Scientist: The target is an Lrp/AsnC ligand binding domain-containing protein from Methylophilus: MMTCIMLVNAERQQMATVAETLASLAQVTEVYSVSGQYDLVAVIQVTGPEALSALVTHQLAAISGIVRTETMLSLRSYRKQDLDAMFDIGSS

The starting binder is a nanobody, numbered sequentially along its chain: QVKLQESGGGLVQPGGSLRLSCASSVPLSNFDDLGWYRQAPGKQRELVAGIKSGGRLEYADSVKGRFTISRDDAKNTVFLQMNSLTTEDTAVYYCNALQRRGAIIRNYWGQGTQVTVSS

This is the structural model for those sequences.
């Protein structure tokens, strides 16, 4: 499983519907309404780059109200809990 | 910013023709895939025609032989020639462009142009 970050701009009148539709997709774990140049951020789990391409070109294309997306593959994740667990191993 | 602007929609009688245009604010060579989608009332947005990387053309079965996608790189414009129109072709038509750069996929949509086929 690979994590992807998708940045979304949506039509103003369709923002809530786009967010809810994205959140209903099996591959989408979280959707945030954000400040800045993009409107929404979606966290996506896919099996690989081919699955990501298919999601963007097929499933997302069916969602009306999306103006543009930029989807990035996560190369590595760093979590505070993992770092704390590594540090604690030496003292336990 | 990349912008796509559709034009050429309108009201037409069954059997008629329309040509849609999609103007890009950047050269079309910046994109890997170009296409036209449509959304009829109460339906999902679906592919109508596309130009893939390498110049390969794709058409939905429902439009094969009637619609032709083309591009004019000097004008930064993608066209959809629609012939032998029927009421089933009534929809909002959207221009789409996809750019792939390594592990990043960028996807751009126009705002759409209405095509209405009615007697």
């Amino acid at each position: 499983m690979m994590t992807c970050i998708m940045l979304v701009n949506a039509e103003r009148q369709q923002m809530a519907t786009v967010a809810e539709t994205l959140a209903s997709l099996a591959q989408v774990t979280e959707v945030y309404s954000v400040s800045g140049q993009y409107d929404l951020v979606a966290v996506i789990q896919v099996t690989g780059p081919e699955a990501l391409s298919a999601l963007v070109t097929h499933q997302l294309a069916a969602i009306s109200g999306i103006v543009r997306t930029e989807t990035m593959l996560s190369l590595r994740s760093y979590r505070k809990q993992d770092l704390d667990a590594m540090f604690d191993i030496g003292s336990s | 910013q990349v912008k796509l602007q559709e034009s050429g929609g309108g009201l037409v009688q069954p059997g008629g023709s329309l040509r849609l245009s999609c103007a890009s604010s950047v050269p079309l060579s910046n994109f890997d895939d170009l296409g036209w989608y449509r959304q009829a009332p109460g339906k999902q947005r679906e592919l109508v025609a596309g130009i893939k990387s390498g110049g390969r053309l794709e058409y939905a079965d429902s439009v094969k032989g009637r619609f032709t996608i083309s591009r004019d790189d000097a004008k930064n414009t993608v066209f959809l020639q629609m012939n032998s129109l029927t009421t089933e072709d009534t929809a909002v038509y959207y221009c789409n462009a996809l750019q792939r750069r390594g592990a990043i996929i960028r996807n751009y949509w126009g705002q759409g142009t209405q095509v209405t086929v009615s007697s």

Where do they meet?

Colleague: Along the target's V67 to L73 strand and the neighbouring helical surface, from L52 to A62. The binder's CDR3 pairs with that strand backbone to backbone, while its framework residues Y37, Q44, R45 and W109 gather around the target's A61 to V67 stretch. All structures and binding effects here are computed, not measured.

Scientist: For the first round, does N107L+Y108R bind less well than the starting design?

Colleague: Yes, it is predicted to bind far less well. In the starting CDR3, N107 rests on the target's V56 and pairs with T69, while Y108 lies against R68. The variant has no reliable pose, so its contacts can't be read. An arginine beside R68 could be repelled, but either mutation may be responsible.

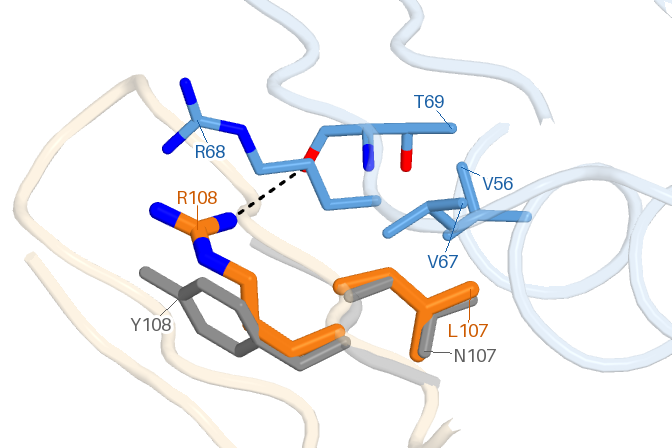
N107L+Y108R near target V56, V67, R68 and T69, with old side chains in gray, new ones in orange and target residues in blue. These views use one predicted model apiece and draw its polar contacts as dashes; only those that persist from model to model count as bonds in the text.

Scientist: Does I104Y+I105Q improve the fit?

Colleague: No, predicted binding is much worse. In CDR3, Y104 adds a hydrogen bond to the target's E70 and reaches M72. Q105 keeps the backbone bond to T71 but loses isoleucine's contact with L52. The binder's R100 also lets go of target S53, and its N107 of V56. A polar amide may suit that greasy spot poorly.

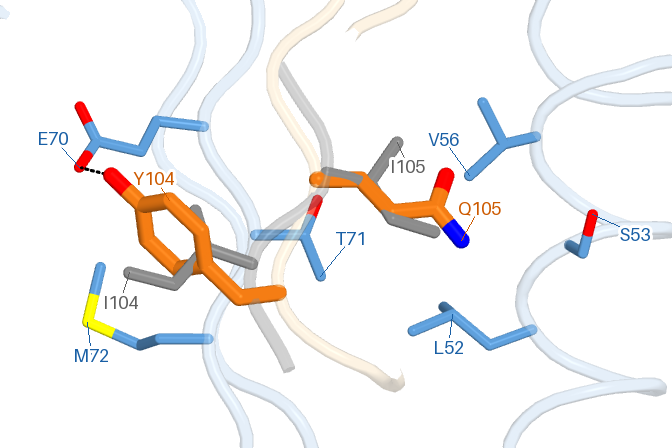
I104Y+I105Q with target L52, S53, V56, E70, T71 and M72.

Scientist: What happens if we go with R106N?

Colleague: Predicted binding improves, and this becomes the baseline. The CDR3 arginine had a salt bridge with the target's E70, whereas asparagine simply rests against it. The contacts don't explain the gain, though an exposed salt bridge may barely repay the cost of immobilizing a long side chain.

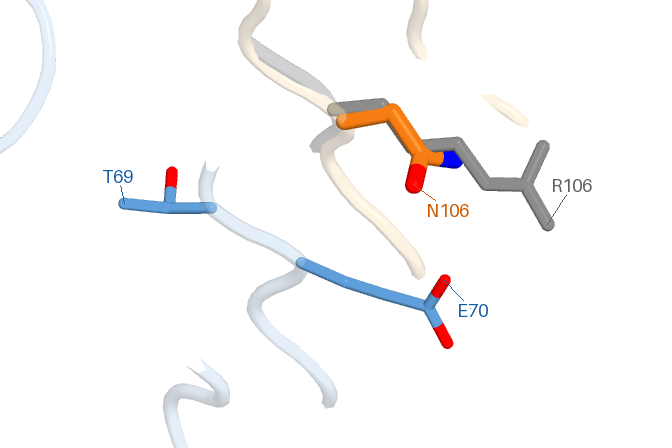
R106N beside target T69 and E70.

Scientist: Should I prioritize L98Y?

Colleague: There's no particular reason to, as predicted binding is about the same. In CDR3, L98 only grazes the target's V56 and T57. Tyrosine settles against both and hydrogen bonds to S53, but that extra contact brings no clear benefit, so the baseline stays.

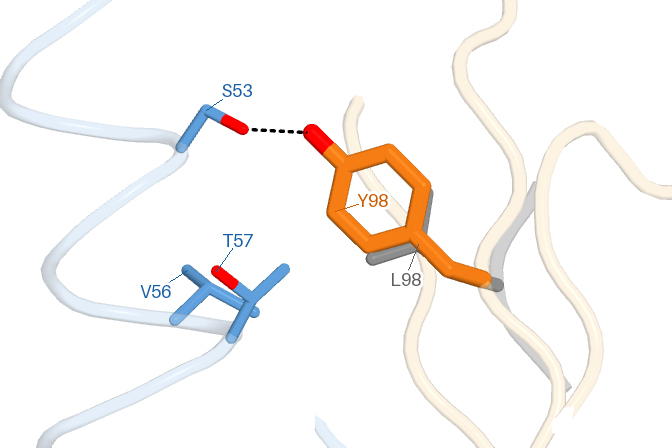
L98Y with target S53, V56 and T57.

Scientist: I'm thinking about R100M+A103V. Worth it?

Colleague: Probably not; binding is predicted to fall. Methionine can't replace the hydrogen bond from CDR3's R100 to the target's S53, and finds no lasting partner. Nearby, V103 still touches the target's L73 but loses alanine's backbone bond to it. Either loss could matter.

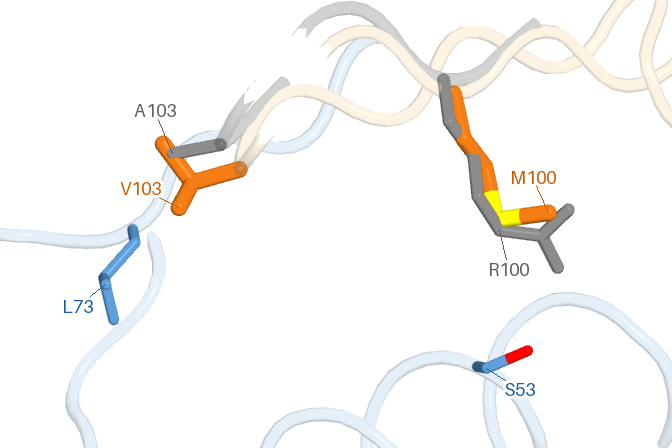
R100M+A103V with target S53 and L73.

Scientist: Does A103V+N107G bind less well than the baseline?

Colleague: No, about as well in the prediction, and we keep the baseline. V103 touches the target's P49 and L73, again without the backbone bond. G107 gives up V56 but adds backbone bonding to T69. The binder's I105 gains contact with target S53 and V56 and more bonding to T71, while its I104 leaves E70. Gains and losses may cancel. Valine being tolerated here hints that R100M caused the previous drop.

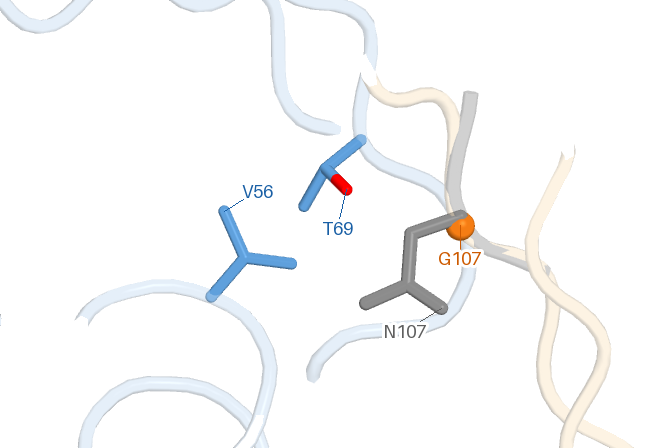
N107G with target V56 and T69.

Scientist: Does L98F+I104F give a more complementary interface?

Colleague: No, modelled binding drops sharply. F98 lies on the target's V56 and T57, much as tyrosine did. F104 trades E70 for M72, and the binder's A103 stops resting against L73. Both variants with an aromatic at 104 fare badly, so I suspect bulk there disturbs the loop, though neither isolates it.

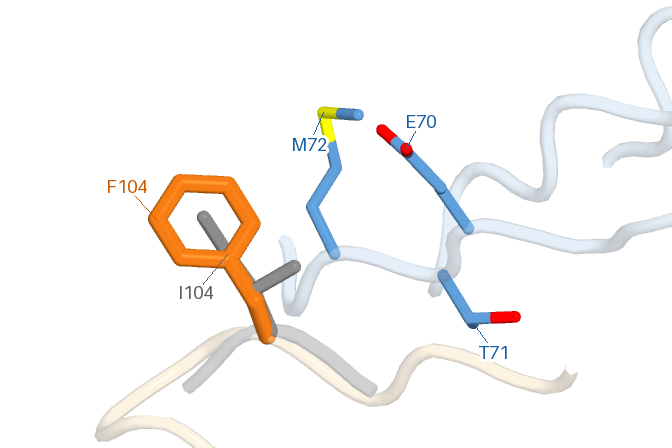
I104F with target E70, T71 and M72.

Scientist: What does I105Q+N106D do to binding?

Colleague: It gets much weaker in the prediction. Q105 loses the target's L52, and its backbone pairs with T69 instead of T71. D106 leaves E70 for a salt bridge with R68, and the binder's A103 no longer lies against L73. The strand appears to slip out of register, perhaps because it loses a hydrophobic anchor while aspartate is pushed away from E70.

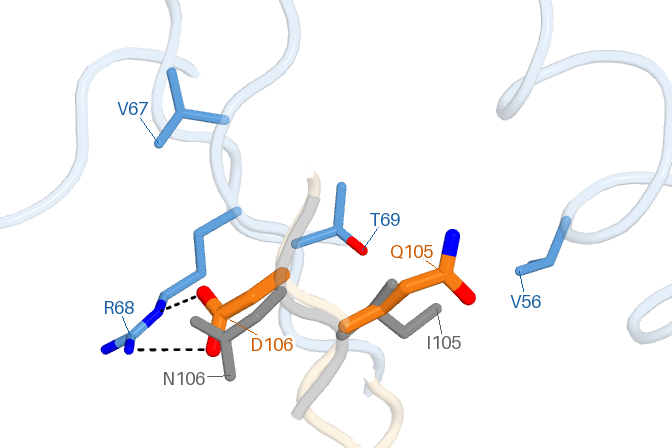
I105Q+N106D near target V56, V67, R68 and T69, with the old binder laid onto the new pose.

Scientist: Should Y108M be a priority?

Colleague: Not especially; no real change in binding is expected. At the end of CDR3, methionine lies against the target's R68 as tyrosine does, so the ring seems dispensable. The baseline keeps Y108.

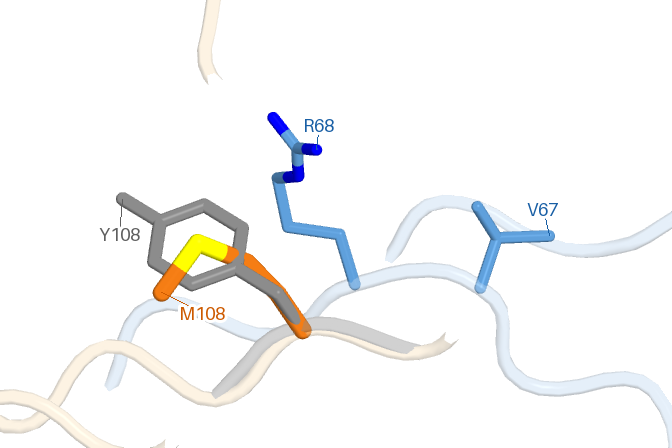
Y108M beside target V67 and R68.

Scientist: Is I104T+N106H worth making?

Colleague: Probably, yes. A gain in binding is predicted, and both mutations enter the baseline. T104 and H106 each lie against the target's E70, like their predecessors, while the binder's A103 loses its backbone bond to L73. Those contacts don't account for the gain. Threonine favors strands and is more polar than isoleucine, and histidine may suit an acidic neighbour, but I can't divide the credit.

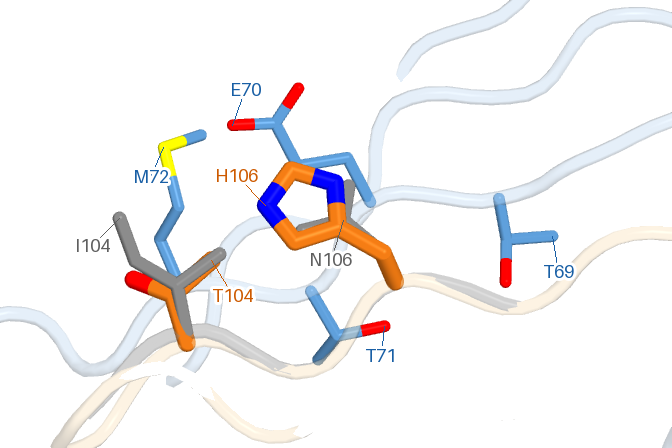
I104T+N106H with target T69, E70, T71 and M72.

Scientist: Is N107D a weaker binder than this new baseline?

Colleague: No, it is predicted to bind about as well. Aspartate is close to asparagine in shape and keeps both the contact with the target's V56 and the backbone bond to T69. The charge seems tolerated without helping, so it isn't carried forward.

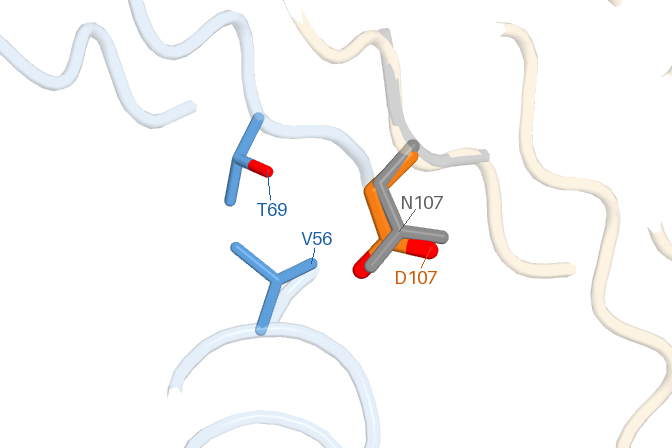
N107D with target V56 and T69.

Scientist: Does I105A+N107S fit the target better?

Colleague: No, computed binding is far worse. Both residues keep their backbone bonds, to the target's T71 and T69. But A105 loses isoleucine's contact with L52 and V56, and S107 leaves V56 too. The binder's R100 loses target S53, although its A103 regains the bond to L73. Strand pairing is apparently not enough once that hydrophobic patch is uncovered.

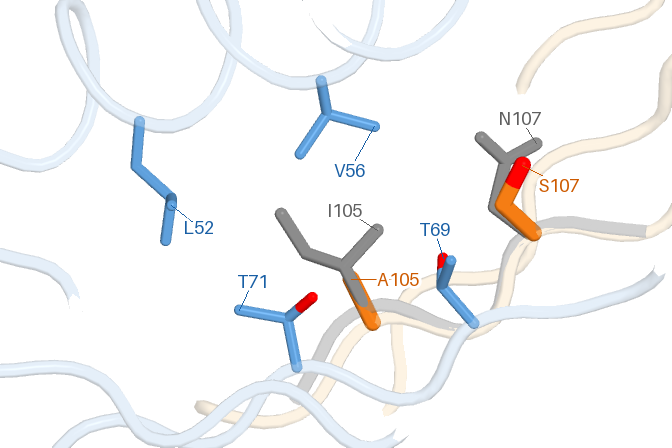
I105A+N107S with target L52, V56, T69 and T71.

Scientist: What happens with K52L+A103G?

Colleague: Nothing much; predicted binding is roughly unchanged, and so is the baseline. The binder's position 52, in CDR2, has no persistent target contact as either lysine or leucine. G103 only brushes the target's T71 and L73, where alanine rested on L73, suggesting that its methyl group contributes little.

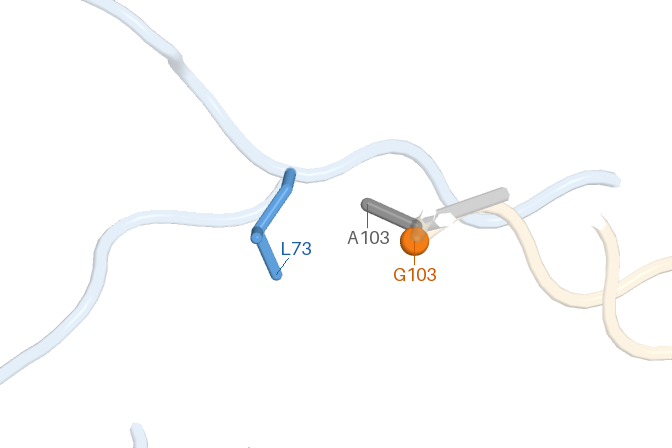
A103G beside target L73.

Scientist: Should I put T104E+N107Y high on my list?

Colleague: No, move it down; predicted binding falls steeply. E104 touches the target's M72 but brings a negative charge close to E70. Y107 keeps V56 and the backbone bond to T69, and also reaches T57. Charge repulsion is a plausible cause, though the large ring at 107 could contribute.

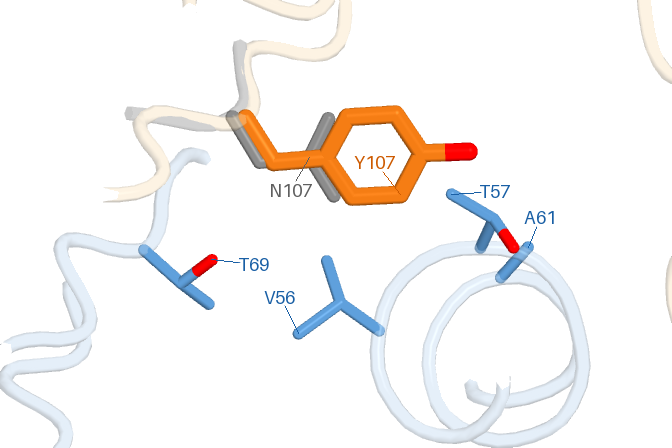
N107Y with target V56, T57, A61 and T69.

Scientist: How about L98Y+N107S? Worth a try?

Colleague: Probably, yes. Binding is predicted to rise, and the pair joins the baseline. Y98 covers the target's V56 and T57, which leucine hardly reached. S107 gives up V56 but keeps its strand pairing and adds hydrogen bonds to T69's backbone and side chain. The binder's I105 also gains contact with S53. L98Y alone was neutral on an earlier baseline, and N107S fared badly alongside I105A, so serine may pay off only when its neighbours cover V56.

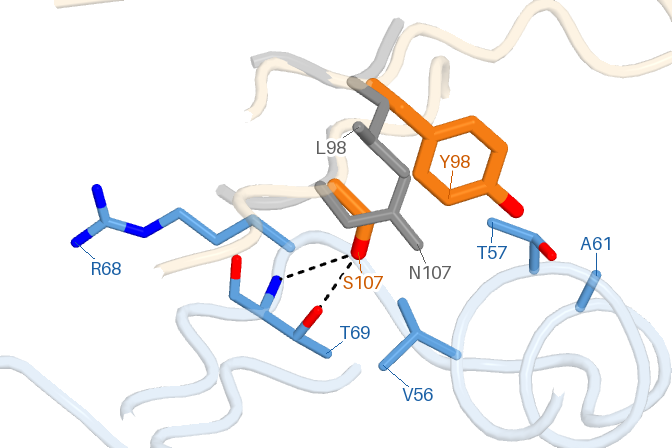
L98Y+N107S with target V56, T57, A61, R68 and T69.

Scientist: Does R100K+T104S bind less well than that?

Colleague: Yes, predicted binding is weaker. Lysine keeps the charge but only skims the target's S53, without arginine's hydrogen bond. T104 was by now only lightly touching E70, T71 and M72, and serine loses even that touch on E70. The binder's Y37 gains a bond to the target's T57 backbone, apparently too little to compensate. The lost S53 bond is my suspect, though the mutations aren't separated.

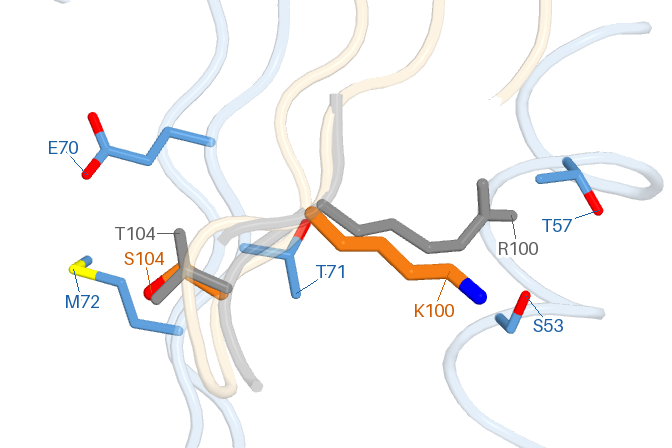
R100K+T104S with target S53, T57, E70, T71 and M72.

Scientist: Which design comes out best overall?

Colleague: The one carrying L98Y+I104T+R106H+N107S, with a confidently modelled interface and far better predicted binding than the start: QVKLQESGGGLVQPGGSLRLSCASSVPLSNFDDLGWYRQAPGKQRELVAGIKSGGRLEYADSVKGRFTISRDDAKNTVFLQMNSLTTEDTAVYYCNAYQRRGATIHSYWGQGTQVTVSS

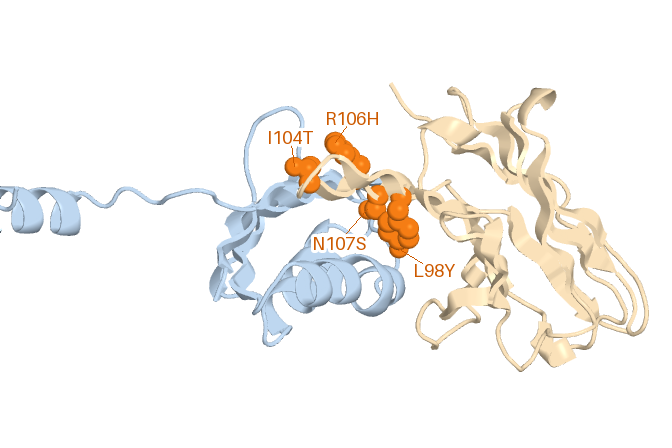
The final complex, with the target in pale blue, the binder in pale orange and side chains that differ from the start as orange spheres.

Scientist: So what does this target want from a binder?

Colleague: The predictions favor a CDR3 held in register with the target's edge strand, through backbone bonds from binder I105 to T71, S107 to T69 and W109 to V67. The binder's Y37, Q39, Q44, R45 and W109, none of them varied, hold the target's A61 to V67 stretch.

On the helix side, they favor the hydrophobic I105 over target L52 and V56, R100 bonding to S53, and Y98 on V56 and T57 together with a small hydrogen-bonding serine at 107. Near the target's E70, they favor threonine at 104 with histidine at 106, and no salt bridge is needed. Binder positions 52, 103 and 108 look more forgiving.

The things to avoid are a polar or tiny residue at 105, replacing R100, aromatics at 104, acids at 104 or 106, and leucine or tyrosine at 107. Each of those warnings comes from paired mutations, so the blame remains an inference.